Side-chain substitutions in a minibinder against a ferroxidase

The target is a ferroxidase, or possibly one domain of it, with this sequence: MADRSILSDDNETKRREIIEGLTRAYWMEIETVMSYIAASTNPDGVRAQEVIESLKRDIAEELGHAQQFAQRIKELYGQVPGSLEFKAEQNYLQPGPDQTDLTGLIRGVIQAERGAVDHYTRLIELCDGVDYVTQDMVIQILKDEEGHLRLFEGFLKEFEPRA

Its site combines a helical surface with an adjoining loop. A 64-residue minibinder lays two helices across this site and starts from this sequence: QRRYLEETLRHHQRMLRVVQARLRAVNAAGSDSVWAQQDRENYRNQIAFIEENIRRVEARLAAL

Predicted complex (target, then binder):
């Protein structure tokens, strides 16, 4: 009979697929830390302060998420990759030439948060029925990302007056 | 104001070329994995996002 544990040899193929999803999540969180440091440092203007303070709080949380993903990779018999394997993916969070373009920044953050929500949703679905520990962890992290998304959607409405 | 908008436009145009090249590379690799499918969707979404930003900047330039 097949072993039901995600840690068993019977589930090695699924376990490897989950490790790939976790590794992608790990890099996404690491890149988000780098992007949010830049995004909370570069802006000019008094209107930027609320967005800056929100991003600064998020940096610590995103680093904590990266550490949770890293720990789970090890528990699944994977290896957390070293920095030479990093590949930047967050094109919509790159600094532009206008440090007062707050709405452009907010839109970029919203796009990044939507990408995180999508990735974590797919990872949760991948774990269903086979890796309940990873599934539970990612559900809690998804809760944080949905909260971030909702907050920045609210910022966008205020910083872009309604037509 | 015109100079900033033109610089912003060039910035978005450079980003568009980068993401288009990444999408071509994922397509050329030919993987059917769930993660490769996600990469294709993500790059398409990034392209649409950048194209919208370009349209917004172009509209502002036309209004000058």
């Amino acid at each position: 009979m097949a072993d039901r544990s995600i840690l068993s040899d019977d589930n090695e193929t699924k376990r490897r697929e989950i490790i790939e999803g976790l590794t992608r999540a790990y890099w996404m969180e690491i890149e988000t830390v780098m992007s949010y440091i830049a995004a909370s440092t570069n802006p000019d203007g008094v209107r930027a302060q609320e967005v800056i303070e929100s991003l600064k709080r998020d940096i610590a949380e995103e680093l904590g998420h990266a550490q949770q993903f890293a720990q789970r990779i090890k528990e699944l018999y994977g290896q957390v990759p070293g920095s030479l394997e990093f590949k930047a993916e967050q094109n919509y969070l790159q600094p532009g030439p206008d440090q007062t373009d707050l709405t452009g920044l907010i839109r970029g953050v919203i796009q990044a948060e939507r990408g995180a929500v999508d990735h974590y949703t797919r990872l949760i679905e991948l774990c269903d029925g086979v890796d309940y520990v990873t599934q539970d962890m990612v559900i809690q992290i998804l809760k944080d990302e949905e909260g971030h998304l909702r907050l920045f959607e609210g910022f966008l409405k205020e910083f872009e007056p309604r037509a | 104001q015109r100079r900033y908008l033109e610089e912003t436009l060039r910035h978005h145009q450079r980003m568009l070329r980068v993401v288009q090249a990444r999408l071509r590379a994922v397509n050329a690799a030919g993987s059917d994995s769930v993660w490769a499918q996600q990469d294709r969707e993500n790059y398409r979404n990034q392209i649409a996002f950048i194209e919208e930003n370009i349209r917004r900047v172009e509209a502002r330039l036309a209004a000058l």

The binder's first helix follows the target loop from around A88 onward. Its second helix touches the same loop and extends over the target helices bearing E17, R24, R107 and R122. All structures and effects on binding described here are computed rather than measured. Each candidate makes one substitution in the reference, meaning the best design so far.

The first candidate changes Q to S at position 38, in the second helix, where glutamine hydrogen-bonds to target D118 and H119 and rests against H119 and R122. With this substitution applied, binding is predicted to be enhanced, and the candidate becomes the reference. Serine retains only the contact with R122. Lost bonds do not explain a gain, but the longer glutamine may have been crowded here.

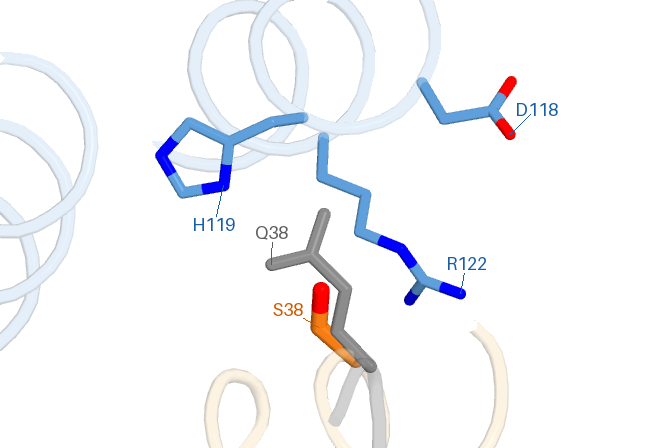
Q to S at position 38, with the old side chain in gray, the new one in orange, and target D118, H119 and R122 in blue. In every panel, a dashed line is a polar contact in that particular model; the text follows the consensus of the predictions, so the two can differ.

A turn away, W to A at position 35 replaces a tryptophan that bonds to the backbone of target E17 and touches E20, G21, R24, H119, R122, L123 and L126. In summary, the prediction is a neutral change, and the reference stands. Alanine reaches only E20, but new hydrogen bonds from binder S33 to target E20 and from the binder's V34 backbone to target E17 may compensate.

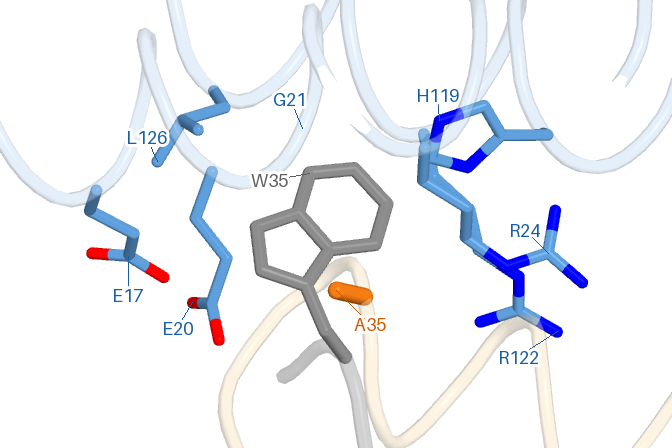
W to A at position 35, among target E17, E20, G21, R24, H119, R122 and L126.

In the first helix, E to W at position 7 replaces a glutamate lying against target P97. This yields a binder expected to grip the target less firmly than the reference. Tryptophan still meets P97, while binder V19 loses target N91 and binder R22 loses its salt bridge to target E89. The bulky ring may shift the helix along the loop.

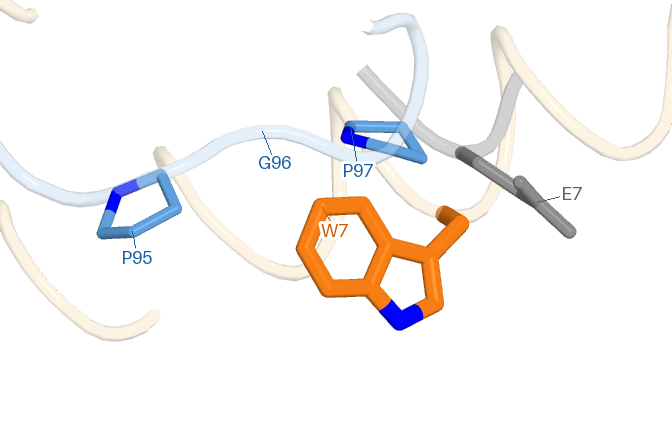
E to W at position 7, beside target P95, G96 and P97.

The substitution V to N at position 34 alters a second-helix residue that touches target E17. Against the target, the asparagine form is predicted to perform on a par with the reference, so valine stays. The amide hydrogen-bonds to target E17 and R122, perhaps only repaying the cost of shedding water, and binder R56 loses its salt bridge to target E160.

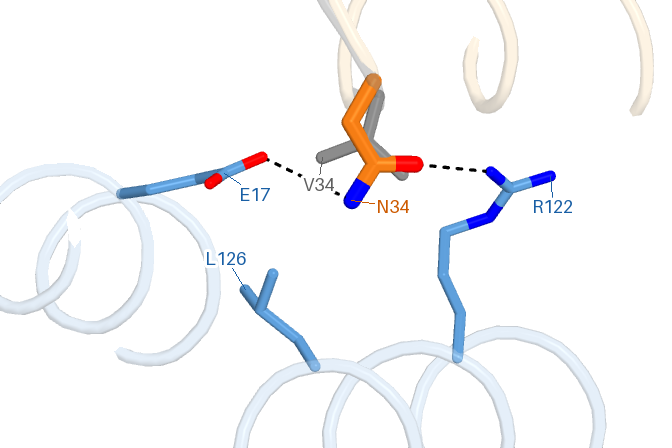
V to N at position 34, with target E17, R122 and L126.

Next comes R to K at position 22, in the first helix, where arginine bonds to the backbone of target A88 and pairs with E89. With lysine in place, modelled binding is enhanced, and this becomes the reference. Lysine keeps both interactions and adds a hydrogen bond to target N91. Binder H11 and Q46 gain bonds to the target backbone and binder Y4 meets target P97, suggesting that the smaller charged group lets the loop fit more closely.

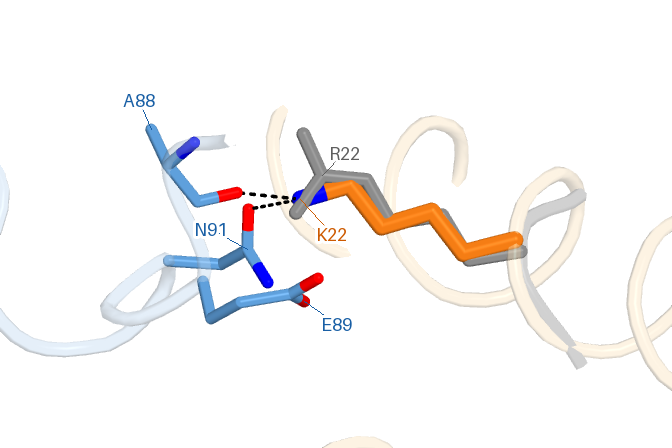
R to K at position 22, with target A88, E89 and N91.

In the second helix, Q to H at position 46 replaces a glutamine that bonds to target N91 and the E89 backbone and leans on Y92. The predicted result is a setback. Histidine keeps only the Y92 contact, and binder K22 loses its bond to N91. A rigid ring probably cannot place its polar atoms where the flexible glutamine does.

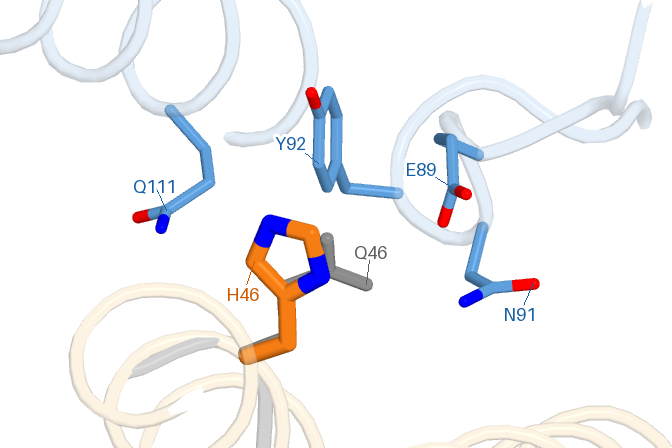
Q to H at position 46, with target E89, N91, Y92 and Q111.

One turn further, F to Y at position 49 adds a hydroxyl to a ring nestled among target Y92, R107, G108 and Q111. The resulting binder is expected to grip about as firmly, and the reference is unchanged. Tyrosine preserves most of the packing and bonds to the G108 backbone, a gain possibly offset by polar contacts lost at binder K22, N53 and R56.

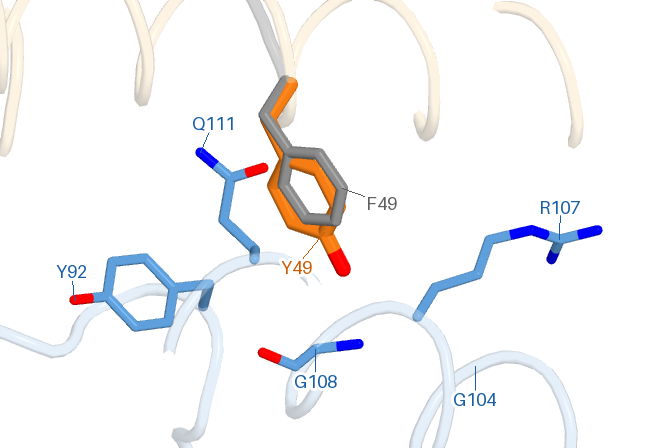
F to Y at position 49, with target Y92, G104, R107, G108 and Q111.

The substitution F to D at position 49 exchanges that same ring for a short acid. In the model, this form performs worse than the reference. Aspartate touches and bonds to target Q111 but leaves Y92, R107 and G108. Taken with the tyrosine result, this suggests that the ring's broad packing matters more than an added hydrogen bond.

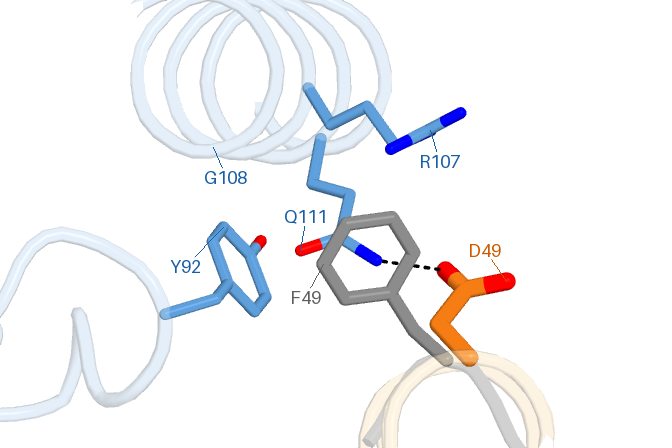
F to D at position 49, with target Y92, R107, G108 and Q111.

Near the start of the first helix, Y to L at position 4 replaces a tyrosine resting on target P97. With this substitution applied, predicted binding is enhanced, and leucine joins S38 and K22 in the reference. It contacts both P97 and D98 of the target, and binder T8 now reaches P97. The more compact side chain may let the helix settle against the loop.

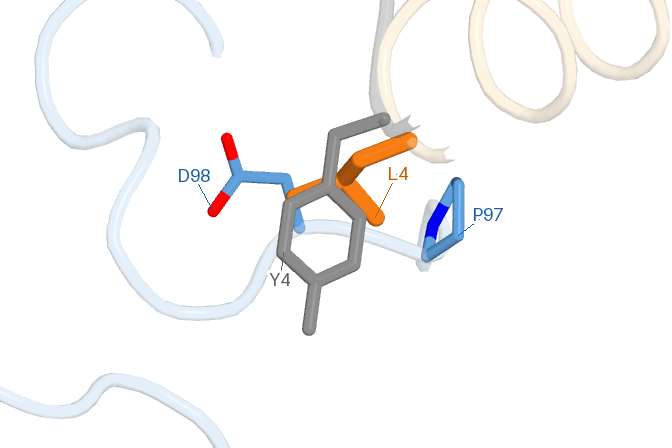
Y to L at position 4, beside target P97 and D98.

Midway along that helix, M to L at position 15 replaces a methionine touching target N91 and Q94. The computed result is a neutral change, so methionine stays. Leucine reaches only Q94, and binder K22 loses its bond to target N91. Those contacts with N91 apparently contribute little on their own.

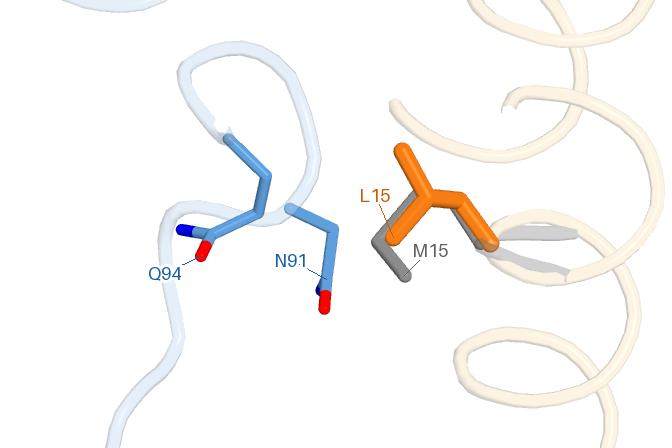
M to L at position 15, with target N91 and Q94.

The next candidate changes W to D at position 35, replacing the ring that lies between the target helices bearing E20 and R122. This yields a binder predicted to grip far less firmly than the reference. Aspartate loses the ring's contacts and sits near the negative charge of target E20, while binder V34 and S38 also lose their packing. Since alanine is tolerated here, charge repulsion is a likelier cause than loss of the ring alone.

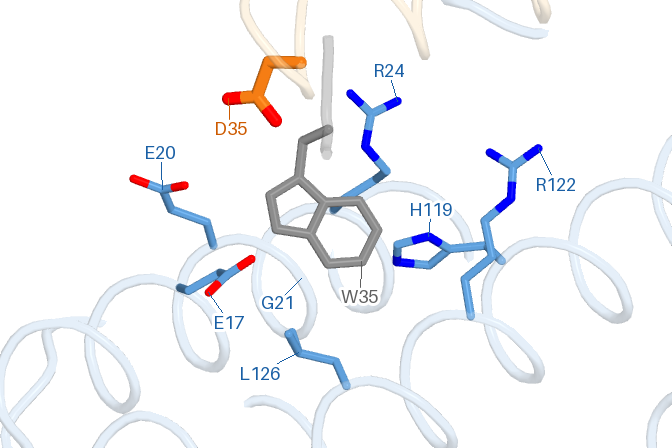
W to D at position 35, among target E17, E20, G21, R24, H119, R122 and L126.

The substitution L to M at position 4 revisits the leucine lying against target P97 and D98. The methionine form is expected to perform on a par with the reference, and leucine is retained. Methionine touches the same two residues, although binder T8 loses P97. Either nonaromatic, hydrophobic side chain seems to suit this end of the loop.

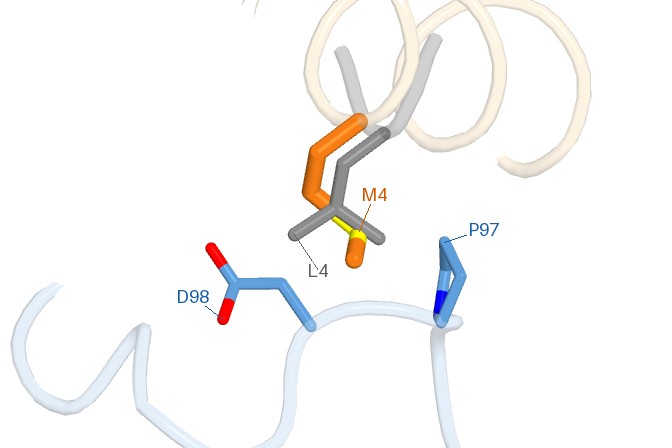
L to M at position 4, beside target P97 and D98.

Two turns along, H to F at position 11 replaces a histidine that bonds to the backbone of target Q94 and contacts Q94, G96 and P97. With phenylalanine in place, predicted binding is maintained, and the reference stands. The new ring gives up the hydrogen bond but adds target P95 to its contacts, so extra packing may balance the loss.

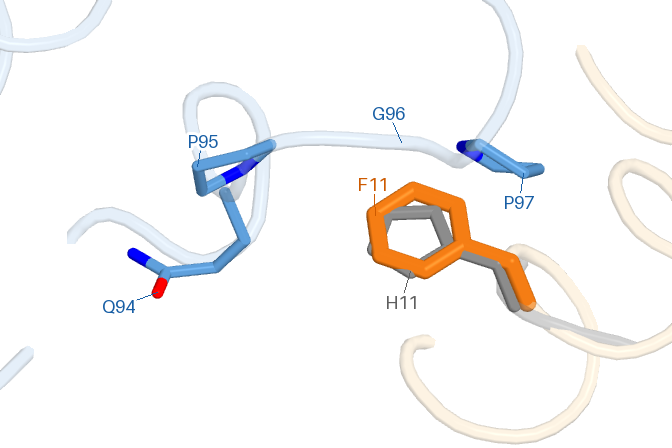
H to F at position 11, along target Q94, P95, G96 and P97.

The substitution H to I at position 11 puts a branched side chain in place of that same histidine. In summary, the model gives a neutral change, and histidine stays. Isoleucine only grazes target P97, and binder K22 and F49 each lose a contact. The contacts do not explain why these losses cost so little.

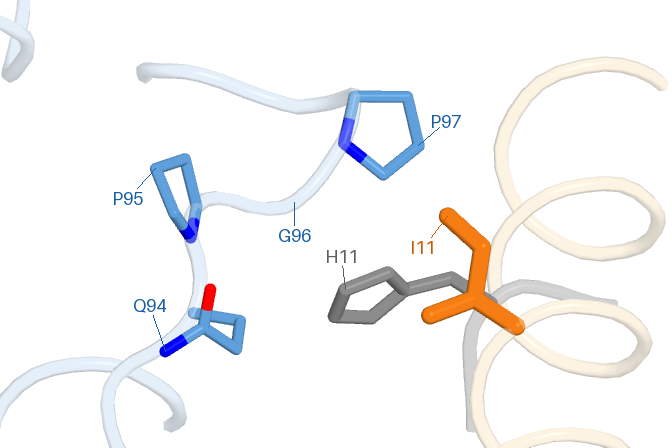
H to I at position 11, along target Q94, P95, G96 and P97.

Late in the second helix, R to W at position 56 replaces an arginine that pairs with target E160 and lies against the like-charged R107. The resulting binder is expected to grip less firmly than the reference. Tryptophan merely brushes R107 and cannot form the salt bridge. The lost pairing and packing probably outweigh any relief from repulsion.

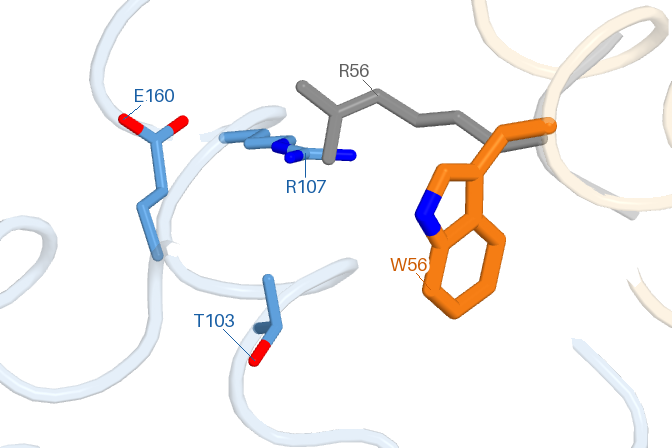
R to W at position 56, with target T103, R107 and E160.

The substitution E to A at position 7 shortens the first-helix glutamate beside target P97. The alanine form is predicted to perform on a par with the reference, which keeps glutamate. Alanine still touches P97, though binder T8 no longer does. The acid thus seems dispensable, which supports bulk as the trouble with tryptophan here.

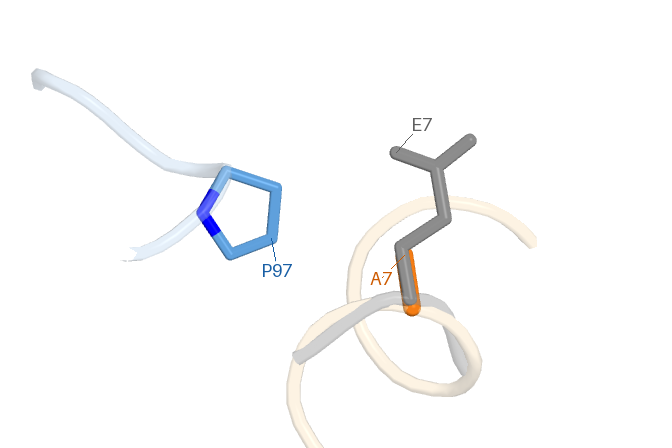
E to A at position 7, beside target P97.

In the second helix, Y to R at position 43 replaces a tyrosine that hydrogen-bonds to target E89 and rests against it. With this substitution applied, modelled binding is reduced. Arginine forms a salt bridge with E89, but binder K22 loses both its own bridge to that residue and its bond to target N91. The two positive side chains may be competing for one acid.

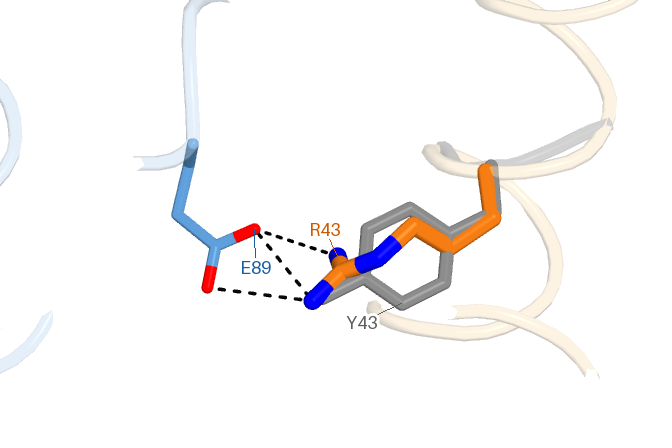
Y to R at position 43, with target E89.

The best design overall combines Q to S at position 38, R to K at position 22 and Y to L at position 4. It is predicted to bind far better than the starting design, with a confidently modelled interface, and has this sequence: QRRLLEETLRHHQRMLRVVQAKLRAVNAAGSDSVWAQSDRENYRNQIAFIEENIRRVEARLAAL

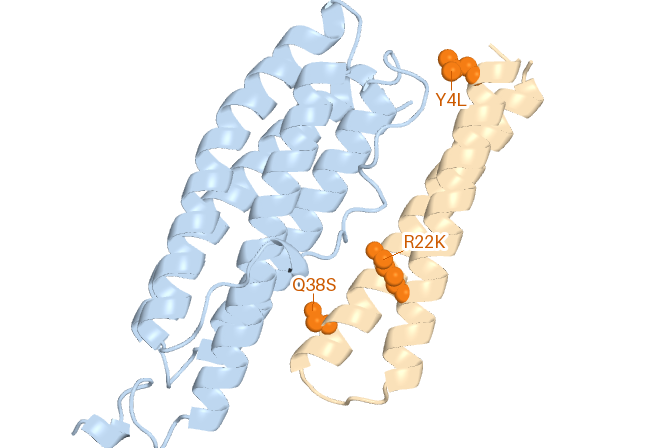
The whole final complex, with the target in pale blue, the binder in pale orange, and the side chains that differ from the start as orange spheres.

Along the target loop, the predictions favor leucine or methionine at binder position 4, against target P97 and D98. They also favor lysine at 22, tyrosine at 43 and glutamine at 46, which form a polar network around target E89 and N91. Over the target helices, they favor a small serine at binder position 38, an aromatic ring at 49 and an arginine at 56 within reach of target E160. Tryptophan at 35 makes the broadest contact, although alanine is tolerated, and positions 11, 15 and 34 accept the alternatives tried.

The predictions disfavor, above all, an acid at binder position 35, next to target E20. They also count against an acid at 49, histidine at 46, bulky tryptophan at 7 or 56, and a positive charge at 43 that may compete with the binder's K22 for target E89.